The target is a bacterial protein annotated as an aminoglycoside phosphotransferase domain-containing protein; the stretch used here may be only one domain of it. This family is best known for enzymes that disable aminoglycoside antibiotics by attaching a phosphate to them.

Target sequence: MIVRPPSADSFLALYNGRLQGMLTAELHAQTAAALPRECTWHLIHPQAQPTPTIEPLAGDVVHAQFLDLVAELAALHALHRGTGWTFVGEHGHEWLIKVFNPRQCGNGCGCYTPPVWRVYTTLCPSAAALAATAPPPPDPTLFATFSERARQFFHTGGAG

The binder is a nanobody, a single antibody domain that usually grips its target with three loops, CDR1, CDR2 and CDR3. Residues in both chains are numbered sequentially along the sequences shown.

Starting nanobody: QVQLAETGGGLVQPGGARTLSCAASESIASFFQVGWYRQAPGKPRELVAEIYKNGSTYYGDSLKGRFTISRDNAANTVNLQMNNLAPEDTALYYCNAFLVSPDSAAHYWGQGTQVTVSS

Backbone model:
Amino acid sequence: MIVRPPSADSFLALYNGRLQGMLTAELHAQTAAALPRECTWHLIHPQAQPTPTIEPLAGDVVHAQFLDLVAELAALHALHRGTGWTFVGEHGHEWLIKVFNPRQCGNGCGCYTPPVWRVYTTLCPSAAALAATAPPPPDPTLFATFSERARQFFHTGGAG
Amino acid sequence: QVQLAETGGGLVQPGGARTLSCAASESIASFFQVGWYRQAPGKPRELVAEIYKNGSTYYGDSLKGRFTISRDNAANTVNLQMNNLAPEDTALYYCNAFLVSPDSAAHYWGQGTQVTVSS
């Protein structure tokens, strides 16, 4: 696995795999210091219309944005013991970060899993893998509130 | 609430050296990281160097080998030693600190100190 070049399989495996929730501002900051900065990352916007978008980012920019994220989460009082909005995975020196937006949890949407707001990764997904990050269409048969389902999801400490 | 004050700027000859200091109203050892940034007129602010609470450092790409960041806990300062200065190093230099606790995180900025390398 490690000797293979980045591919759609490597991206989706990490994207859909077990990720660690950044449950405190301190863990967030410690993780920011561990992220590789002397390489190219990619920023994915899964909710972009009409399709998800991807752009390259320097590692220094990712580090700065990751610290800005924790500052914003703290200002929103969104960090509590057991509650995470940023989920991080690393395998074979490749990194992936899923970011969720607390402001989207107050809208009462009908989905069980909150939509992914941003993905930062050292992997370069194929067009098919990138498209697969798009949120599913709304399910009109769901009546459960988004905040109720999101609360259960985020308190398990994983995004999976 | 945290206050940062930069000192050490001024006029320097090309090839010269200068040390900037960033003093803080709180213990400098308590910050997760402290960094130096610079901005020339009409240009975006850029990273010069950072030092983390554990003592590790990071430098912007174009500045490696000429600049050194260090922390002086006794003086409660973070210092930037600049060597072999050139006119392109002319800028307003800012100190930034990132403070984090279990439920709080914020950046703090100083007012900046000007470094001018004569042409």
């Amino acid at each position: 696995m490690i000797v293979r070049p980045p591919s759609a399989d490597s991206f989706l495996a990490l994207y859909n795999g077990r990720l660690q929730g950044m449950l405190t501002a301190e863990l967030h900051a410690q993780t920011a210091a561990a992220l590789p900065r002397e390489c190219t990352w990619h920023l994915i916007h899964p909710q972009a219309q009409p399709t998800p978008t991807i752009e390259p980012l320097a590692g220094d920019v990712v580090h700065a944005q990751f610290l800005d994220l924790v500052a914003e989460l703290a200002a929103l009082h969104a960090l509590h013991r057991g509650t995470g909005w940023t989920f991080v995975g690393e395998h074979g020196h490749e990194w992936l970060i899923k970011v969720f937006n607390p402001r989207q949890c107050g809208n009462g949407c009908g989905c069980y899993t909150p939509p992914v707001w941003r993905v930062y990764t050292t992997l370069c997904p194929s067009a098919a893998a990138l498209a697969a990050t798009a949120p599913p269409p709304p399910d009109p048969t769901l009546f459960a509130t988004f905040s109720e389902r999101a609360r259960q999801f985020f308190h398990t400490g994983g995004a999976g | 609430q945290v206050q940062l004050a930069e000192t050490g700027g001024g006029l320097v000859q090309p090839g010269g050296a200068r040390t900037l200091s960033c003093a803080a109203s709180e213990s400098i050892a308590s910050f997760f990281q402290v960094g130096w940034y610079r901005q020339a007129p009409g240009k975006p602010r850029e990273l010069v160097a950072e030092i983390y609470k554990n003592g590790s450092t990071y430098y912007g790409d174009s500045l490696k080998g000429r600049f050194t960041i260090s922390r002086d806990n006794a003086a409660n300062t973070v210092n930037l030693q600049m060597n072999n200065l050139a006119p392109e190093d002319t800028a307003l230099y800012y100190c930034n600190a990132f403070l984090v606790s279990p439920d709080s995180a914020a950046h703090y900025w100083g007012q900046g100190t000007q470094v001018t390398v004569s042409s």

The site is mostly helical. One stretch of target helix offers A25, E26, A29, Q30 and A33; another offers D60, H63, L67 and V70; and R37 sits in a nearby loop. So the surface is greasy in the middle, with charges around it. In the starting design, binder residues F98, V100, P102 and A105 of CDR3 cover the greasy part, joined by F32 of CDR1. From CDR2, E50 forms a salt bridge with target R37, Y52 hydrogen-bonds to R37 and H63, and Y58 hydrogen-bonds to D60. Every structure here is a computed model, and every verdict on binding comes from a predicted interface score, not a measurement.

Binder P102, in CDR3, rests against target E26. P102G replaces that rigid ring with the smallest residue there is. I'd be very thankful if you could tell me whether the P102G variant loses or gains predicted affinity relative to the starting design.

It gains affinity, by a plain margin in the prediction, and becomes the working design. G102 itself keeps only a light contact with target A25, but its neighbor D103 now rests on L79. Glycine's extra backbone freedom may let the loop settle this way.

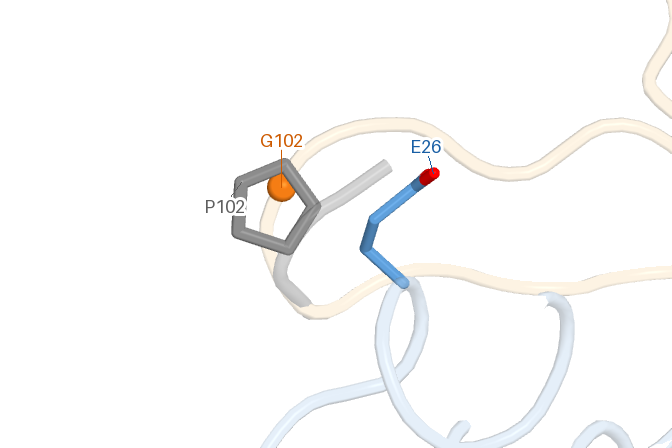
P102G in close-up, with the old side chain in gray, the new one in orange and target residue E26 in blue. Here and below, any dashes link polar atoms that lie close in one sampled model; the text counts only contacts that most of the models share.

Two positions along, binder S104 only grazes target A25 and A74. S104D puts a negative charge there. Should I prioritize S104D when choosing which binders to make?

No particular reason; predicted binding is about unchanged, and the working design stays as it was. D104 grazes the same two alanines, which offer no charged side chain to reward the new one.

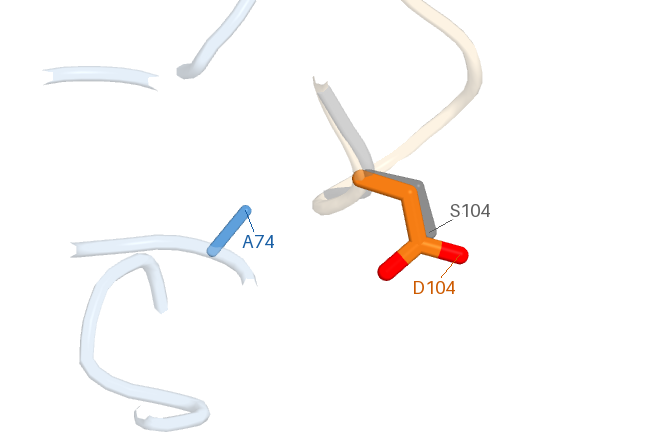
S104D in close-up, with target residue A74.

The double swap D103M/A105S changes both neighbors of S104. In the working design, D103 rests on target L79 and A105 sits against V70. What verdict would you give D103M/A105S for binding the target?

Unfavourable; predicted binding goes down, and by a lot, so neither swap is kept. The model no longer settles on a trustworthy placement, which leaves no new contacts to read. Nor can the pair say which swap does the harm.

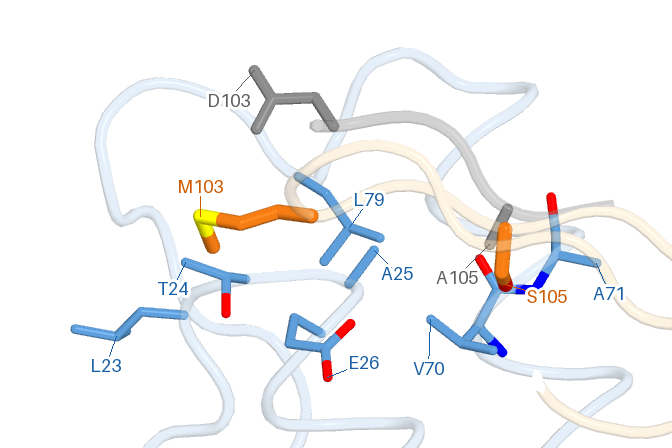
D103M/A105S laid onto the earlier design's pose, with target residues L23, T24, A25, E26, V70, A71 and L79.

Binder F98 presses its aromatic ring against target L67 and V70. F98W keeps the aromatic character but makes the side chain bigger. If the binder carried F98W, would its predicted binding to the target get stronger?

No, it would weaken instead, and the predicted drop is large. The working design keeps F98. The modelled complex loses its reliable pose, and a likely reason is that tryptophan is too bulky for the space phenylalanine fills.

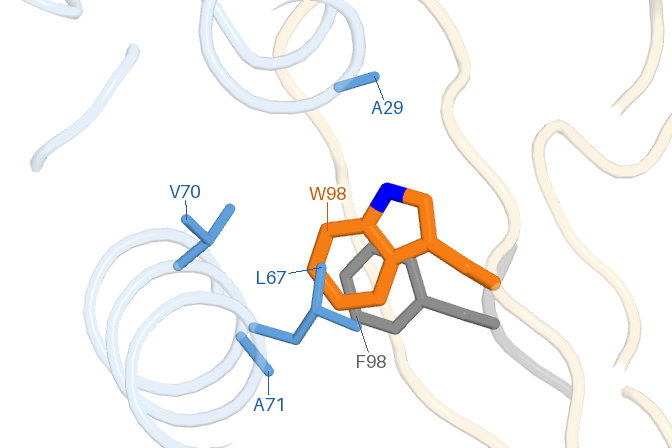
F98W in close-up, with target residues A29, L67, V70 and A71.

A105 is a small CDR3 residue tucked against target V70. A105Y, tried alone, swaps its single methyl group for a large aromatic ring. Is predicted binding gained or reduced with A105Y?

Reduced, and heavily, according to the prediction; A105 stays. Once more the model finds no dependable pose. Size is the plainest suspect, since a tyrosine needs far more room than an alanine.

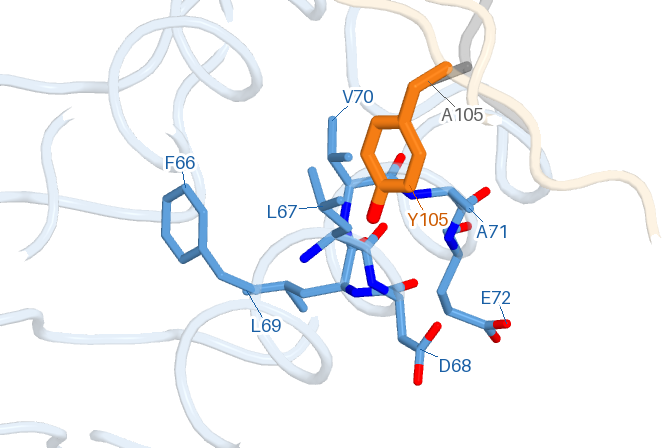
A105Y laid onto the earlier design's pose, with target residues F66, L67, D68, L69, V70, A71 and E72.

Back at S104, with its light touch on target A25 and A74, S104G removes the side chain altogether. How should the S104G variant be ranked against the working design in predicted binding?

Below the reference, by a plain margin, so serine stays. G104 still makes only slight contact, now with A74 and A75, but the neighboring D103 loses its hold on L79. The added flexibility of glycine may be unhelpful here, even though it was tolerated at position 102.

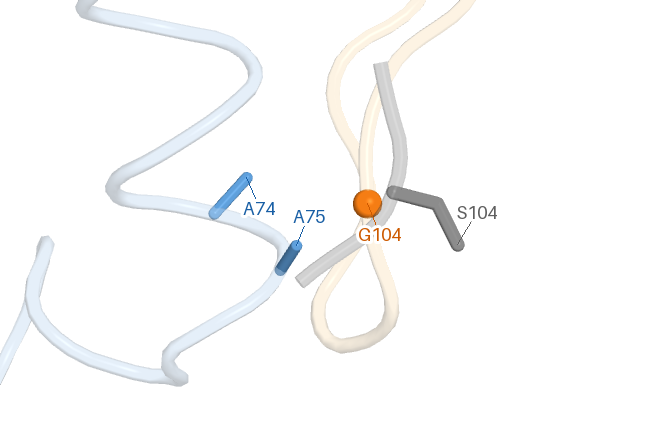
S104G, with the old binder laid onto the new pose and target residues A74 and A75.

Binder V100 fits against target A25 and E26. V100L exchanges one greasy side chain for another that is slightly larger. I'd be very thankful if you could tell me whether the V100L variant loses or gains predicted affinity relative to the working design.

It loses affinity, and the predicted loss is large; V100 is retained. No credible pose comes out of the model. Greasiness is preserved, so the likelier problem is leucine's extra size or different shape.

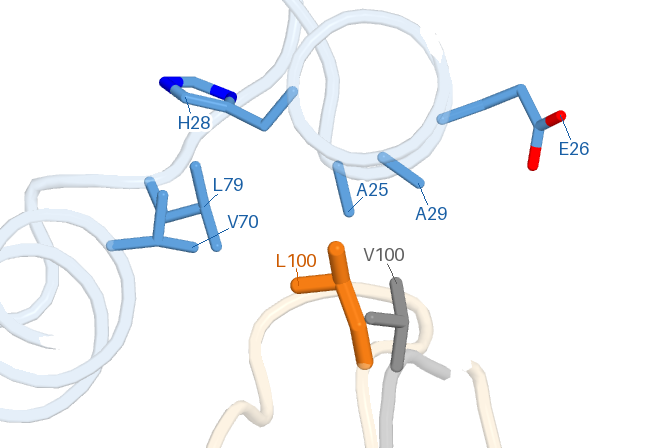
V100L in close-up, with target residues A25, E26, H28, A29, V70 and L79.

Over in CDR2, binder Y58 lies against target R37 and D60. Y58E replaces the aromatic ring with a negatively charged side chain. Should I prioritize Y58E when choosing which binders to make?

No, deprioritize it; predicted binding falls a long way, and the working design keeps Y58. The pose is not reliable enough to show new contacts. R37 might have welcomed a negative charge, but D60 and E38 are negative too, and repulsion from them may outweigh that attraction.

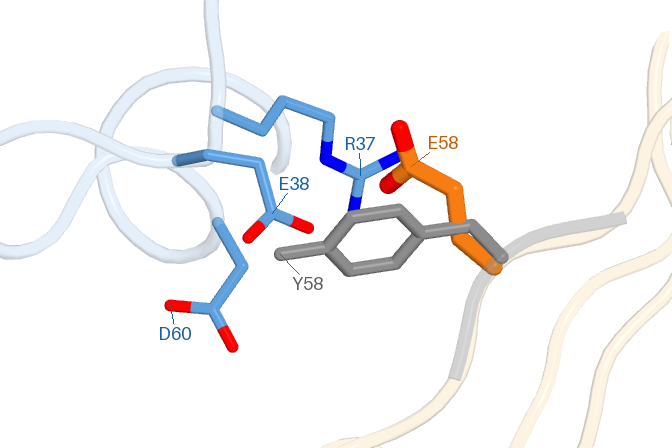
Y58E laid onto the earlier design's pose, with target residues R37, E38 and D60.

Binder H107, near the end of CDR3, touches target L67 and hydrogen-bonds to D68. H107R brings a longer side chain with a full positive charge. What verdict would you give H107R for binding the target?

Favourable; predicted binding goes up by a plain margin, and H107R joins P102G in the working design. R107 forms a salt bridge with D68, hydrogen-bonds to the backbone of A64 and still touches L67. Opposite charges probably account for much of the gain.

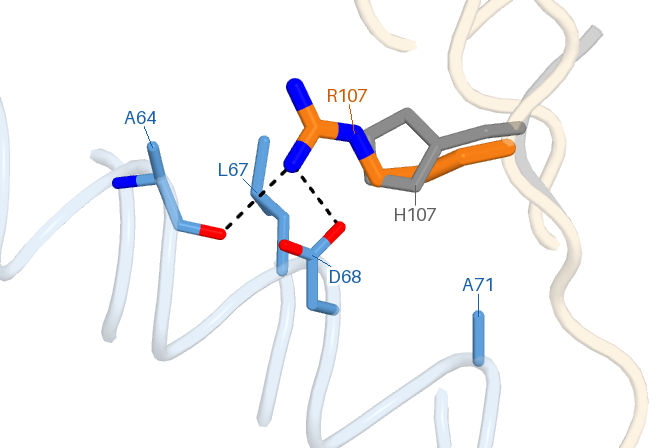
H107R in close-up, with target residues A64, L67, D68 and A71.

The next pair spans two loops. Binder Y52 hydrogen-bonds to target R37 and H63, while A105 sits against V70. Y52F/A105V removes the tyrosine's hydroxyl and makes the alanine somewhat larger. If the binder carried Y52F/A105V, would its predicted binding to the target get stronger?

No, it would weaken instead, with a large predicted drop, and both original residues stay. The model gives no pose firm enough to interpret. Phenylalanine cannot make the tyrosine's side-chain hydrogen bonds, which may matter, but the two swaps came together and their effects can't be separated.

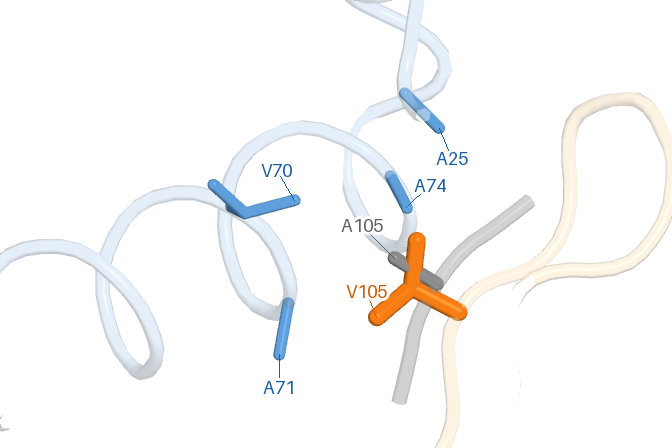
The A105V part of the pair in close-up, with target residues A25, V70, A71 and A74.

Y58 still rests on target R37 and D60 and hydrogen-bonds to D60. Y58R tests a positive charge in its place. Is predicted binding gained or reduced with Y58R?

Neither; it's about unchanged, so the working design keeps tyrosine. R58 makes salt bridges with E38 and D60 and hydrogen-bonds to the backbone of R37, but it also puts its positive charge close to R37's. Attraction and repulsion may roughly cancel.

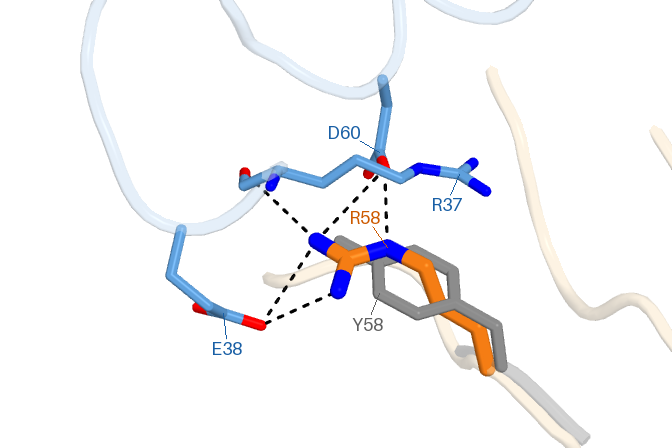
Y58R in close-up, with target residues R37, E38 and D60.

Y58M, at the same spot, trades the tyrosine's ring and hydroxyl for a flexible, greasy side chain. How should the Y58M variant be ranked against the working design in predicted binding?

Below the reference, by a plain margin, and Y58 remains. M58 still lies against target R37, but the contact and hydrogen bond with D60 are gone. Methionine has no group suited to bonding with that acid, which is a likely reason for the loss.

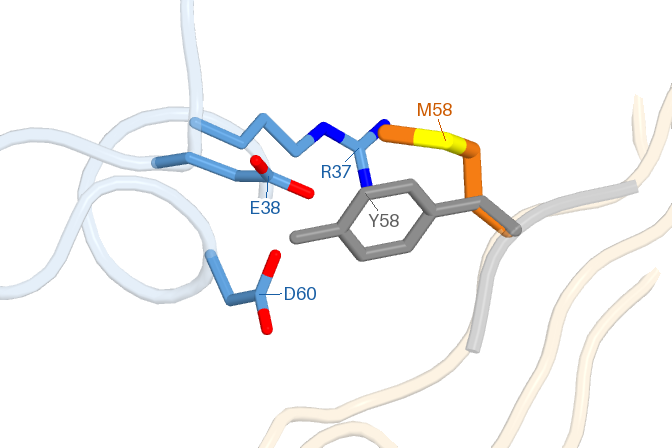
Y58M in close-up, with target residues R37, E38 and D60.

Y58L is a close relative of that swap: greasy again, but shorter and branched. It too replaces a residue that touches R37 and D60. I'd be very thankful if you could tell me whether the Y58L variant loses or gains predicted affinity relative to the working design.

It loses affinity, and the predicted loss is large; Y58 holds its place. L58 touches R37 but not D60. Around it, E50 gives up its salt bridge with R37 for contact with H63, and Y52 loses its hydrogen bond to R37. Losing these polar links probably hurts.

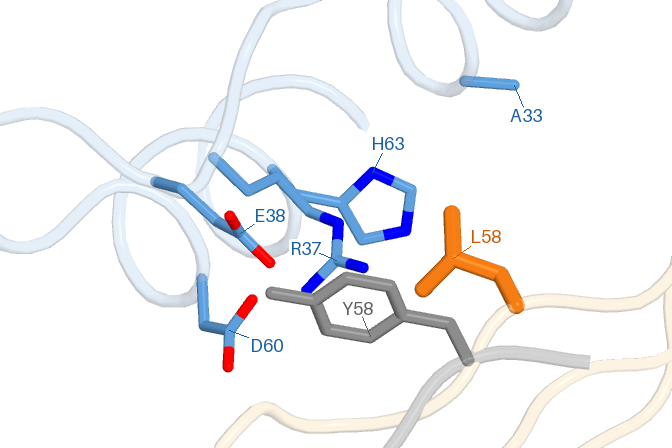
Y58L in close-up, with target residues A33, R37, E38, D60 and H63.

Y58E/A105V pairs the acidic swap in CDR2, where Y58 meets target R37 and D60, with a larger residue in CDR3, where A105 meets V70. Should I prioritize Y58E/A105V when choosing which binders to make?

No, deprioritize it; predicted binding falls far below that of the working design, which is unchanged. No trustworthy pose emerges. Y58E alone did badly in an earlier trial, so the acid near D60 may again be a problem, but what A105V adds can't be told.

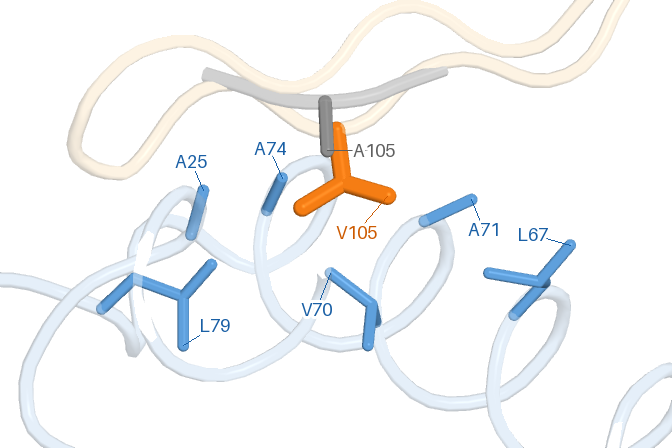
The A105V part of the pair laid onto the earlier design's pose, with target residues A25, L67, V70, A71, A74 and L79.

In the working design, binder D103 now touches and hydrogen-bonds to target H80, while S104 still only grazes A25 and A74. D103N/S104Y removes a negative charge and adds an aromatic ring beside it. What verdict would you give D103N/S104Y for binding the target?

Favourable; predicted binding goes up by a plain margin, and both swaps enter the working design. The contacts don't explain why: N103 still touches H80 but loses the hydrogen bond, and Y104 grazes the same two alanines as before. The gain belongs to the pair, with no way to divide it.

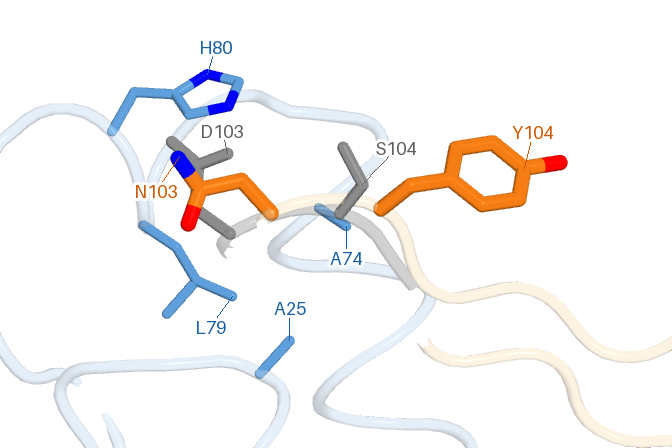
D103N/S104Y in close-up, with target residues A25, A74, L79 and H80.

Binder F98 now lies against target L67, V70 and A71. F98Y keeps the ring and adds a hydroxyl. If the binder carried F98Y, would its predicted binding to the target get stronger?

No, it would weaken instead, by a plain margin, and F98 stays. Y98 hydrogen-bonds to the backbone of L67 but gives up its contacts with V70 and A71. Nearby, G102 and N103 pick up hydrogen bonds to A25, and N103 touches L79, yet the prediction still falls. A polar hydroxyl may suit this greasy patch poorly.

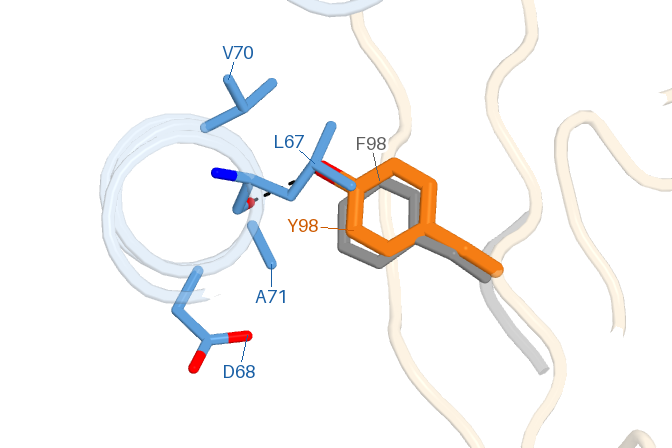
F98Y in close-up, with target residues L67, D68, V70 and A71.

The best design overall is therefore the one carrying P102G, H107R and D103N/S104Y. It is predicted to bind far better than the starting nanobody, with a confidently modelled interface.

Final nanobody: QVQLAETGGGLVQPGGARTLSCAASESIASFFQVGWYRQAPGKPRELVAEIYKNGSTYYGDSLKGRFTISRDNAANTVNLQMNNLAPEDTALYYCNAFLVSGNYAARYWGQGTQVTVSS

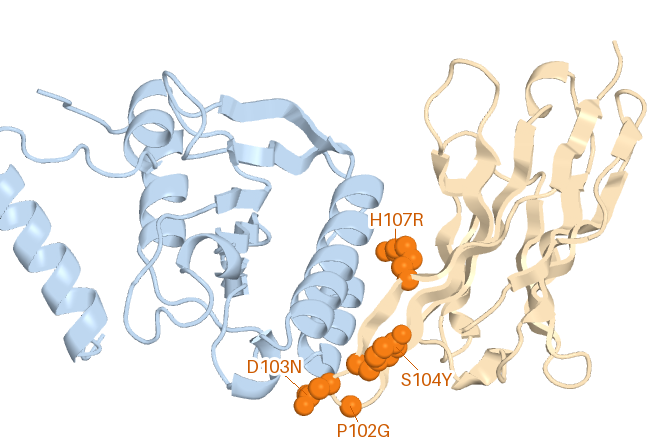
The whole final complex, with the target in pale blue, the binder in pale orange and the side chains that differ from the start as orange spheres.

What does this target want from a binder? The predictions favor a snug, greasy CDR3 center. Position 98 wants phenylalanine against L67, V70 and A71; both a bulkier tryptophan and a more polar tyrosine score worse. Position 100 wants valine beside A25 and E26, since even leucine costs a lot. Position 105 is best left as alanine against V70: tyrosine fails alone, while serine and valine were tried only alongside other swaps, so the case against them is weaker.

Around that center, charge and polarity should match the target. Position 107 favors arginine, facing D68. Position 58 wants a side chain that can bond with D60: tyrosine and arginine come out about level, greasy replacements do worse, and glutamate does badly. In the final model, E50 pairs with R37 and Y52 hydrogen-bonds to R37 and H63. Both look worth keeping, though E50 was never varied and Y52 only as part of a pair.

In the tip of CDR3, glycine is favored over proline at 102 but not over serine at 104. Asparagine at 103 with tyrosine at 104 is favored as a pair, for reasons the contacts leave open. Above all, the predictions advise against adding bulk to the greasy center or a negative charge beside D60.